The target is subunit 31 of the Mediator of RNA polymerase II transcription, from Eremothecium gossypii. The site spans several helices, an acidic stretch of strand and loop, and the C-terminal tail.

Target sequence: MSAKSSEPPFEPSSEGEQLPSRFEVELEFVQSLANIPYVTFLLTQHQIWQDPRFKAYLKYLEYWCEPPYTQFIVYPNCLFVLKLLNSFLDKAVENEDGILEGAEDLPKVIQMQGGEWMNQMVERWRG

Starting nanobody (VHH): AVQLQASGGGFVQPGGSLRLSCAASGFTLSTYSMGWFRQAPGKEREFVSAISRSGGSTYYADSVKGRFTISRDNSKNTVYLQMNSLRAEDTATYYCARIVLFRDSDGGIGPFPAVWGQGTQVTVSS

Co-folded model of the target and the binder:
């Protein structure tokens, strides 16, 4: 309860579950960005990637890119994707027809990281 | 649950026509751009056509320009692909997808497909 040297207050047969710490929740989420199908799904959810709270949260998570936090990352591609998403969210705007401007080569880069995407040889059109 | 169901495929002779339909459920079609893709046996899935969220812009692979027409009917939550002057090389499984259209660094427009439908087979053979 209050002192580190005291025994835990719990009953030996306690049924309580420990909630994951903020550290554990954020680590799990930032590493989920290595899942390219999941990232692709998120990018098609207009409400999420346009939400300033979500944008701020992704920027906040960049602390995982710095020591000592980097040592806990098991899937290092997640940090690359995090940086890529934050670059996209800073630049990308949707025009009146729903076309994303400023996204640059995000889809091409996402494809190169693998997943369920079409081959990087996907033909492009010129307007 | 978001679902896309392509239908309308079949067997047709060269020079013939088919109309594919893609029925959407679990989301409002009018809020998304949509696309058609195809995959021939042993080949990578390739882009065929796309239509913007508003329906004001349409895009086509060079190989199908002038022969294929994409359209949408938001009241029926459905996208269509009218395929005319069919050729043997059009033989493939055709898929519709919910996409995001983006402008790349060269100024071109590309699709970013995220949700795929089940495919429908189109076979063009004499």
């Amino acid at each position: 309860m209050s002192a580190k040297s005291s025994e835990p207050p719990f009953e030996p047969s306690s049924e309580g579950e420990q909630l994951p710490s903020r550290f554990e929740v954020e680590l799990e989420f930032v590493q989920s960005l290595a899942n390219i199908p999941y990232v692709t799904f998120l990018l098609t959810q207009h409400q999420i990637w346009q939400d300033p709270r979500f944008k701020a949260y992704l920027k906040y998570l960049e602390y995982w890119c710095e020591p000592p936090y980097t040592q806990f990352i098991v899937y290092p591609n997640c940090l690359f994707v995090l940086k890529l998403l934050n670059s996209f969210l800073d630049k990308a705007v949707e025009n009146e027809d729903g076309i994303l401007e400023g996204a640059e080569d995000l889809p091409k880069v996402i494809q190169m990281q693998g997943g369920e995407w079409m081959n990087q040889m996907v033909e492009r059109w010129r307007g | 649950a978001v679902q896309l169901q392509a239908s309308g495929g079949g067997f047709v002779q060269p020079g013939g026509s088919l109309r594919l339909s893609c029925a959407a459920s679990g989301f409002t079609l009018s809020t998304y751009s949509m696309g058609w893709f195809r995959q021939a046996p042993g080949k990578e899935r390739e882009f065929v056509s796309a239509i913007s969220r508003s329906g004001g812009s349409t895009y086509y692979a060079d190989s199908v320009k002038g022969r294929f027409t994409i359209s949408r009917d938001n009241s029926k939550n459905t996208v269509y692909l009218q395929m005319n002057s069919l050729r043997a090389e059009d033989t493939a499984t055709y898929y519709c997808a919910r996409i995001v259209l983006f402008r790349d660094s060269d100024g071109g427009i590309g699709p970013f497909p995220a949700v795929w439908g089940q495919g429908t087979q189109v076979t063009v053979s004499s």

Nothing here is measured in a lab: all structures and outcomes are computed. Numbering is sequential along each chain, with no antibody scheme, and residues belong to the binder unless marked as the target's. Each mutant is built on and compared with the reference, the best design so far.

## Mutant 1

Is predicted binding tighter, looser or the same with F102Y+P113T?

Prediction: Tighter. In CDR3, Y102 keeps phenylalanine's contact with target P107 and adds target L100. T113 gives up proline's packing against target W117 and only grazes target T40. The broader aromatic contact may explain the gain, though neither mutation is tested alone. Both carry forward.

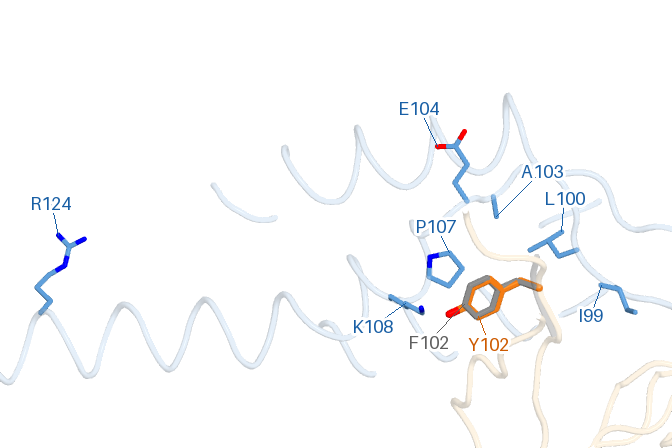
F102Y near target L100, P107 and K108, with the old side chain gray, the new one orange and target residues blue. Each close-up shows one of several predicted models, with close polar atoms joined by dashes; a bond that most other predictions lack is treated as absent in the text.

## Mutant 2

Would R53Y+L101E+A114S change predicted binding?

Prediction: Yes, it is far weaker, and the reference stays. Previously, R53 in CDR2 forms a salt bridge with target E94, L101 pairs backbones with target L100, and A114 rests against target T40 and T44. The mutant cannot be placed reliably. Removing a positive charge and adding a negative one plausibly suits this acidic stretch poorly.

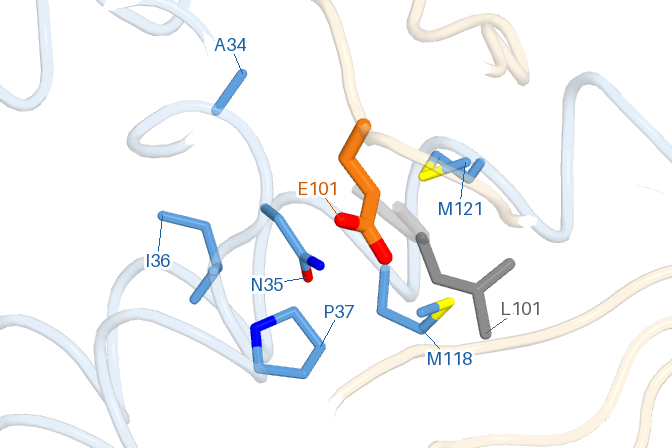
L101E near target A34, P37 and M118, with the old binder laid onto the new pose.

## Mutant 3

Does L29I+I99L+D104L outperform the reference?

Prediction: No, they perform alike, so nothing is kept. Positions 29 (CDR1) and 99 (CDR3) have no consistent target contact before or after. D104 trades its salt bridge with target K108 for leucine's light touches on target E104, D105 and W125, suggesting the bridge is dispensable.

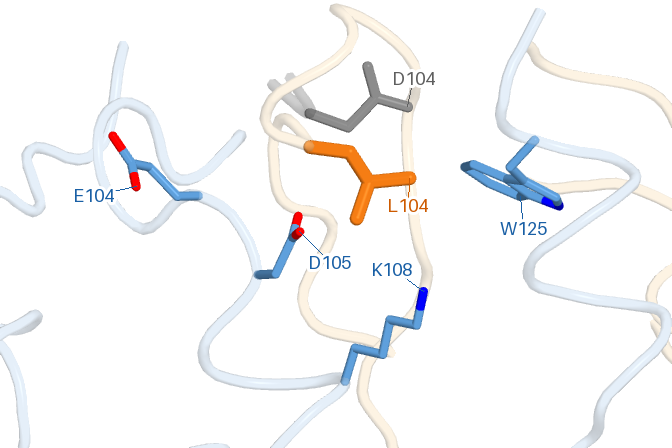
D104L beside target E104, D105, K108 and W125.

## Mutant 4

What is the verdict on L29I+S33A+D104L: tighter, looser or the same?

Prediction: Slightly looser, so the reference holds. Position 29 stays out of contact, A33 in CDR1 loses serine's faint touch on target G98, and L104 again gives up the bridge to target K108. The binder also shifts, obscuring the cause.

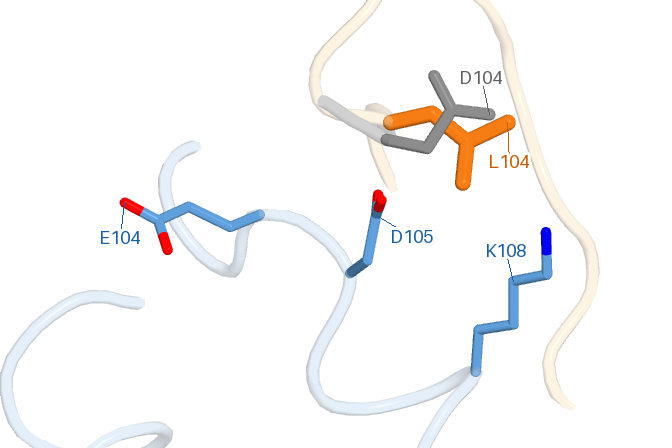
D104L beside target E104, D105 and K108.

## Mutant 5

Would T31Y+R103K+T113Q be expected to bind any differently?

Prediction: Yes, far more weakly, and it is dropped. In the reference, T31 and T113 only brush the target, while R103 pairs backbones with target L100 and forms a salt bridge with target E101. Lysine may fail to match arginine's reach, but with no trustworthy pose this remains a guess.

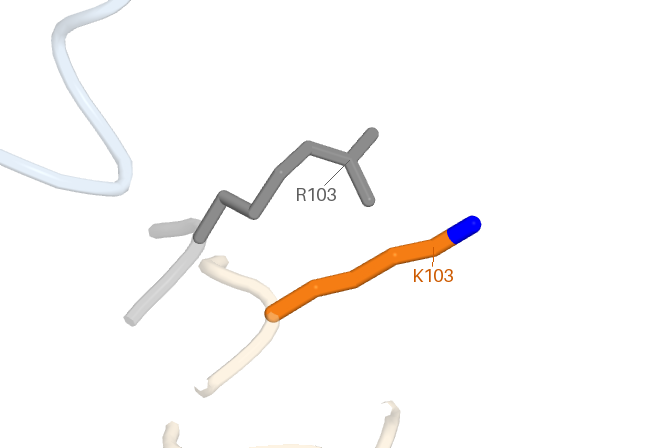
R103K with the old binder laid onto the new pose and no target residue close enough to draw.

## Mutant 6

Does I99L+D104L+P111A beat the reference?

Prediction: Yes, it outperforms, and all three mutations carry forward. L99 stays out of contact, and L104 swaps the bridge to target K108 for glancing contacts. Where P111 has no stable partner, A111 makes a backbone hydrogen bond to target Q111. Replacing proline frees a backbone NH and may let CDR3 settle differently. Comparison with mutant 3 hints that this matters, although that mutant also carries L29I.

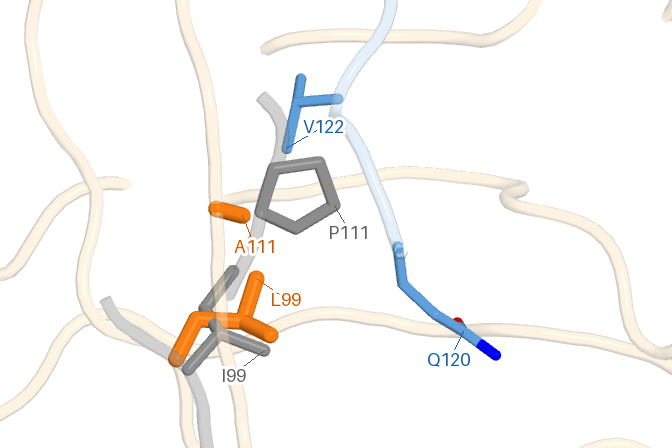
P111A+I99L with target Q120 and V122, the old binder laid onto the new pose.

## Mutant 7

Tighter, looser or the same: where does T31F+A114S land?

Prediction: About the same, and neither is kept. F31 loses threonine's contact with target H46, while position 114 moves from target T40 and F41 to target T44. New CDR2 hydrogen bonds to target E96 and D97 may offset the losses.

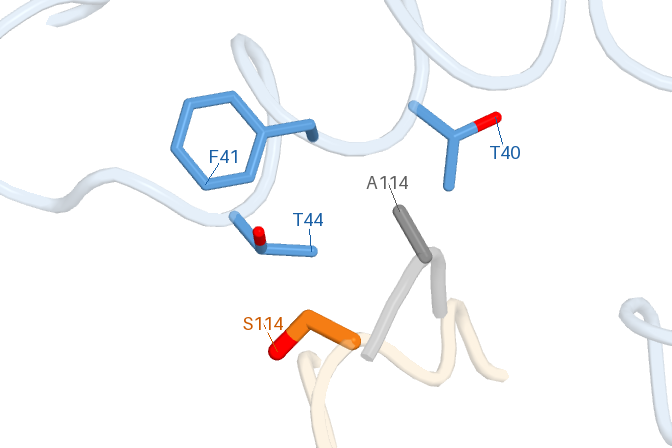
A114S beside target T40, F41 and T44.

## Mutant 8

Would T31N+L104H alter modelled binding?

Prediction: Yes, it weakens, so the reference stays. N31 only skims target H46, where threonine packs. H104 replaces leucine's light contacts with packing and a hydrogen bond to target R124. Elsewhere, I109 loses target I99 and F112 loses target T44, which may outweigh the added bond.

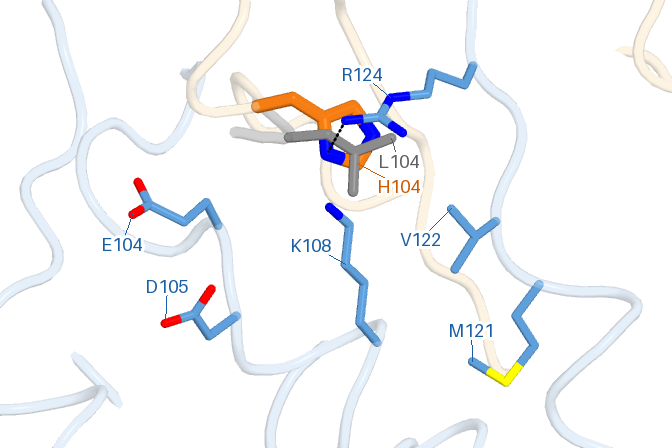
L104H near target E104, D105 and R124.

## Mutant 9

Does S33A alone outperform the reference?

Prediction: Yes, slightly, and it becomes the reference. Removing the hydroxyl ends a marginal contact with target G98, so the benefit is probably indirect: R53 and S54 gain contacts with target D97, and D106 with target R126. The same mutation is part of mutant 4's slight decline, so context may matter.

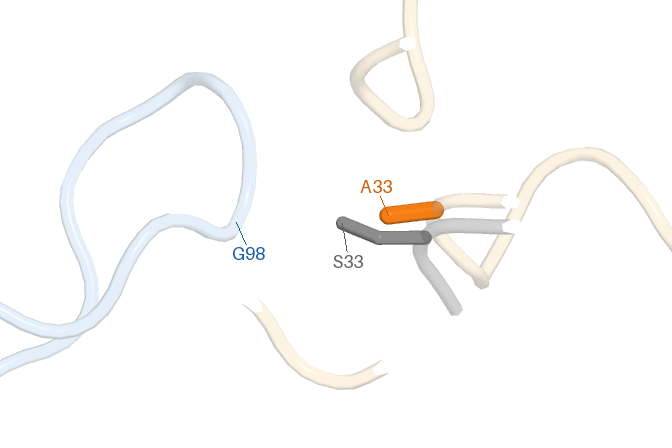
S33A beside target G98.

## Mutant 10

Is Y102M+A111W+T113N modelled as tighter, looser or the same?

Prediction: Far looser, and it is discarded. M102 still lies against target L100 and P107 but lacks tyrosine's hydrogen bond to the target K108 backbone. Position 111 moves from target W125 to target Q120 and M121, while 113 stays peripheral. Framework F37 and F47 also lose target W125, perhaps displaced by the bulky W111.

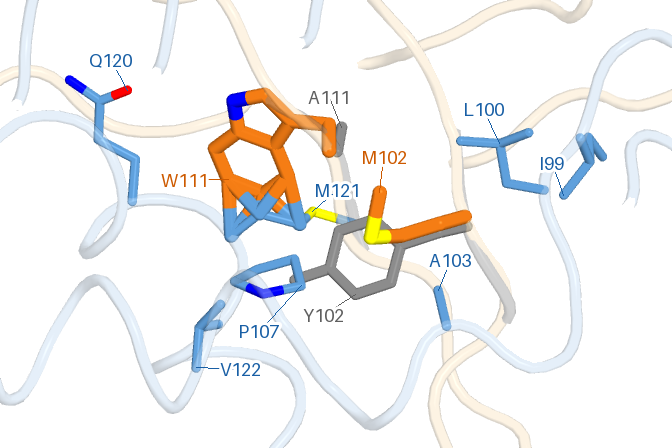
Y102M+A111W among target L100, P107, Q120 and M121.

## Mutant 11

Would L104D+A111P+T113A make a difference to predicted binding?

Prediction: Yes, it is far weaker, and none is kept. D104 gains a salt bridge with target R124 but puts negative charge beside target D105, where leucine packs. P111 adds target E123 to alanine's contact with target W125, and position 113 still touches only lightly. Repulsion and lost CDR2 contacts with target D97 may both contribute.

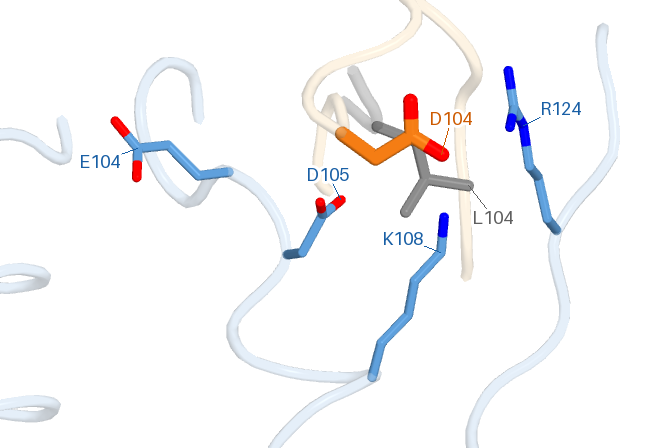
L104D among target E104, D105, K108 and R124.

## Mutant 12

Does A33S+L104Y+A111P do better than the reference?

Prediction: No, it underperforms and is set aside. S33 gains a faint touch on target D97, Y104 reaches beyond target D105 to target P107 and R124, and P111 adds target E123. However, the pose shifts, and F37 loses target W125 while R53 and S54 lose contacts with target D97, possibly the greater cost.

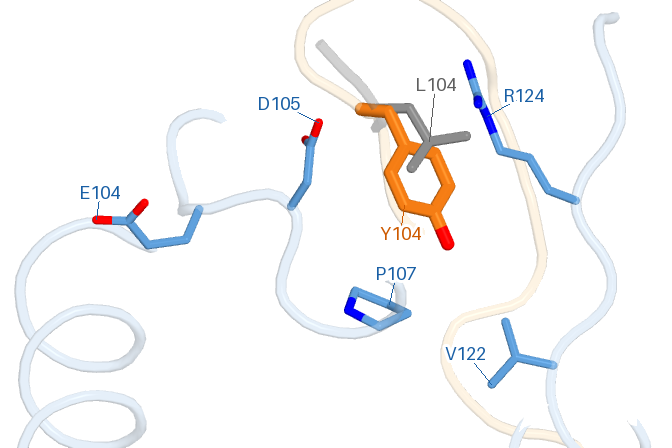
L104Y near target D105, P107 and R124.

## Mutant 13

What is the call on Y102V: tighter, looser or the same?

Prediction: Far looser, so tyrosine stays. Valine keeps target L100 and picks up target A103, but loses target P107 and the hydrogen bond to target K108, and the binder shifts. This single mutation isolates position 102, where the ring's reach and its hydroxyl probably anchor CDR3.

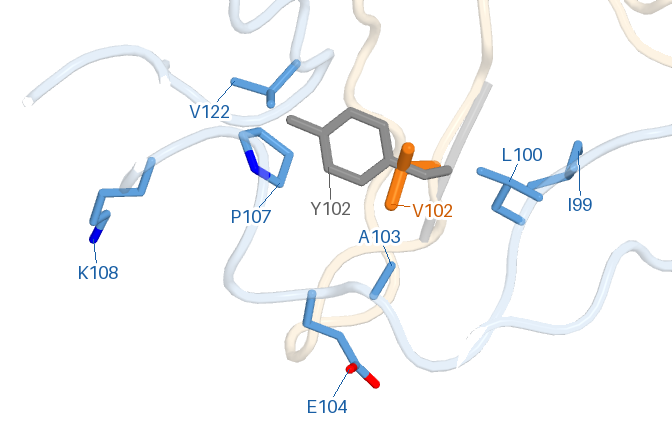
Y102V among target L100, A103, P107 and K108.

## Mutant 14

Would L104D by itself change computed binding?

Prediction: Yes, it is weaker, so leucine stays. Packing against target D105 gives way to a salt bridge with target R124, and contacts with target D97 and W125 are lost elsewhere. Aspartate may be a poor neighbour for acidic target E104 and D105, even with an arginine to pair with.

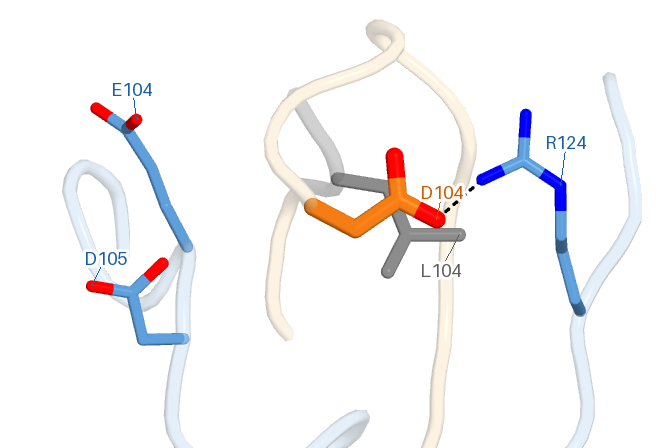
L104D beside target E104, D105 and R124.

## Mutant 15

Does S54Y+R103I+S105K outperform the reference?

Prediction: No, it falls far short and is dropped. In the reference, S54, R103 and S105 bond to target D97, E101 and D105 respectively. The mutant has no dependable pose, but replacing the partners of these acids all at once is a likely cause.

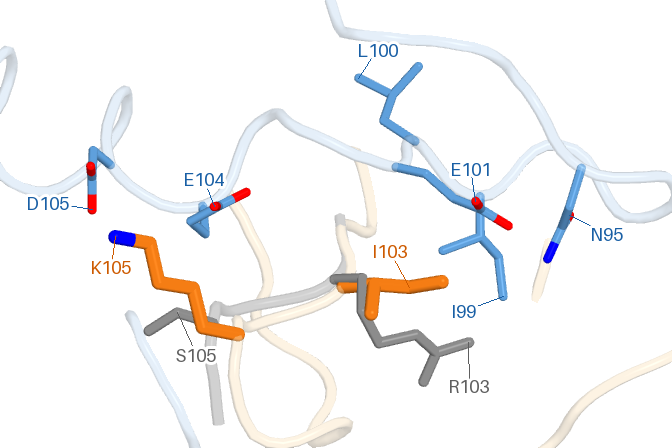
R103I+S105K near target L100, E101, E104 and D105.

## Mutant 16

Should Y59S+I109M+A114Y be expected to bind tighter, looser or the same?

Prediction: About the same, so the reference stands. Position 59 in CDR2 trades a light touch on target I99 for contacts with target R124 and W125. M109 firms up isoleucine's faint contacts with target I99 and W125, and Y114 keeps alanine's partners, target T40 and F41. F37 and F47 lose target W125, perhaps cancelling the gains.

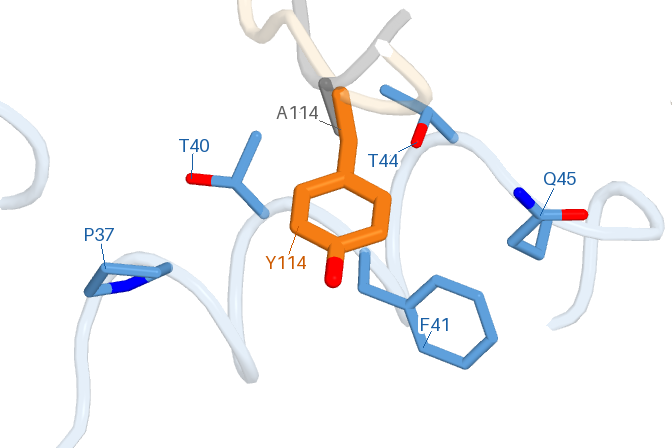
A114Y beside target T40, F41 and T44.

## Mutant 17

Would R53K+S54N+L104K affect predicted binding?

Prediction: Yes, it weakens, and none is kept. K53 retains the salt bridge to target E94, but N54 loses serine's hydrogen bonds to target D97, and position 104 moves from target D105 to target W125. The shifted pose also costs Y102 its contacts with target L100 and K108, suggesting that added positive charge cannot replace good geometry.

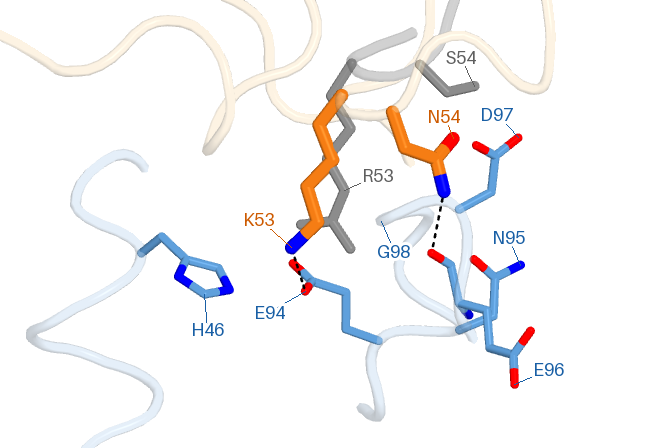
R53K+S54N near target E94, E96, D97 and G98.

## What the predictions favor

The best design is mutant 9, carrying S33A+I99L+F102Y+D104L+P111A+P113T. It is predicted to bind far better than the start, with moderate confidence in the modelled interface.

Final sequence: AVQLQASGGGFVQPGGSLRLSCAASGFTLSTYAMGWFRQAPGKEREFVSAISRSGGSTYYADSVKGRFTISRDNSKNTVYLQMNSLRAEDTATYYCARLVLYRLSDGGIGAFTAVWGQGTQVTVSS

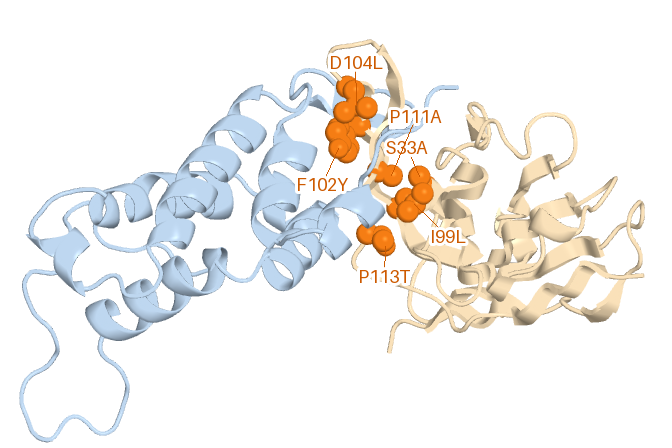
The final complex, with the target pale blue, the binder pale orange and side chains that differ from the start as orange spheres.

The predictions favor a CDR3 that pairs backbones with target L100 through L101 and R103. Single mutations support tyrosine over valine at 102, leucine over aspartate at 104 and, slightly, alanine over serine at 33.

Contacts and combined mutations suggest the rest. The target's acids are met by arginines at 53 and 103 and small hydroxyl side chains at 52, 54 and 105, while D106 pairs with target R126. F37, F47 and a small A111 gather around target W125, and hydrophobic V100 and F112 cover the helix around target T44. Position 114 appears tolerant of size.

The predictions argue against shrinking 102 or putting an acid at 104. More tentatively, they disfavor an acid at 101, proline or tryptophan at 111, and replacing S54 or R103.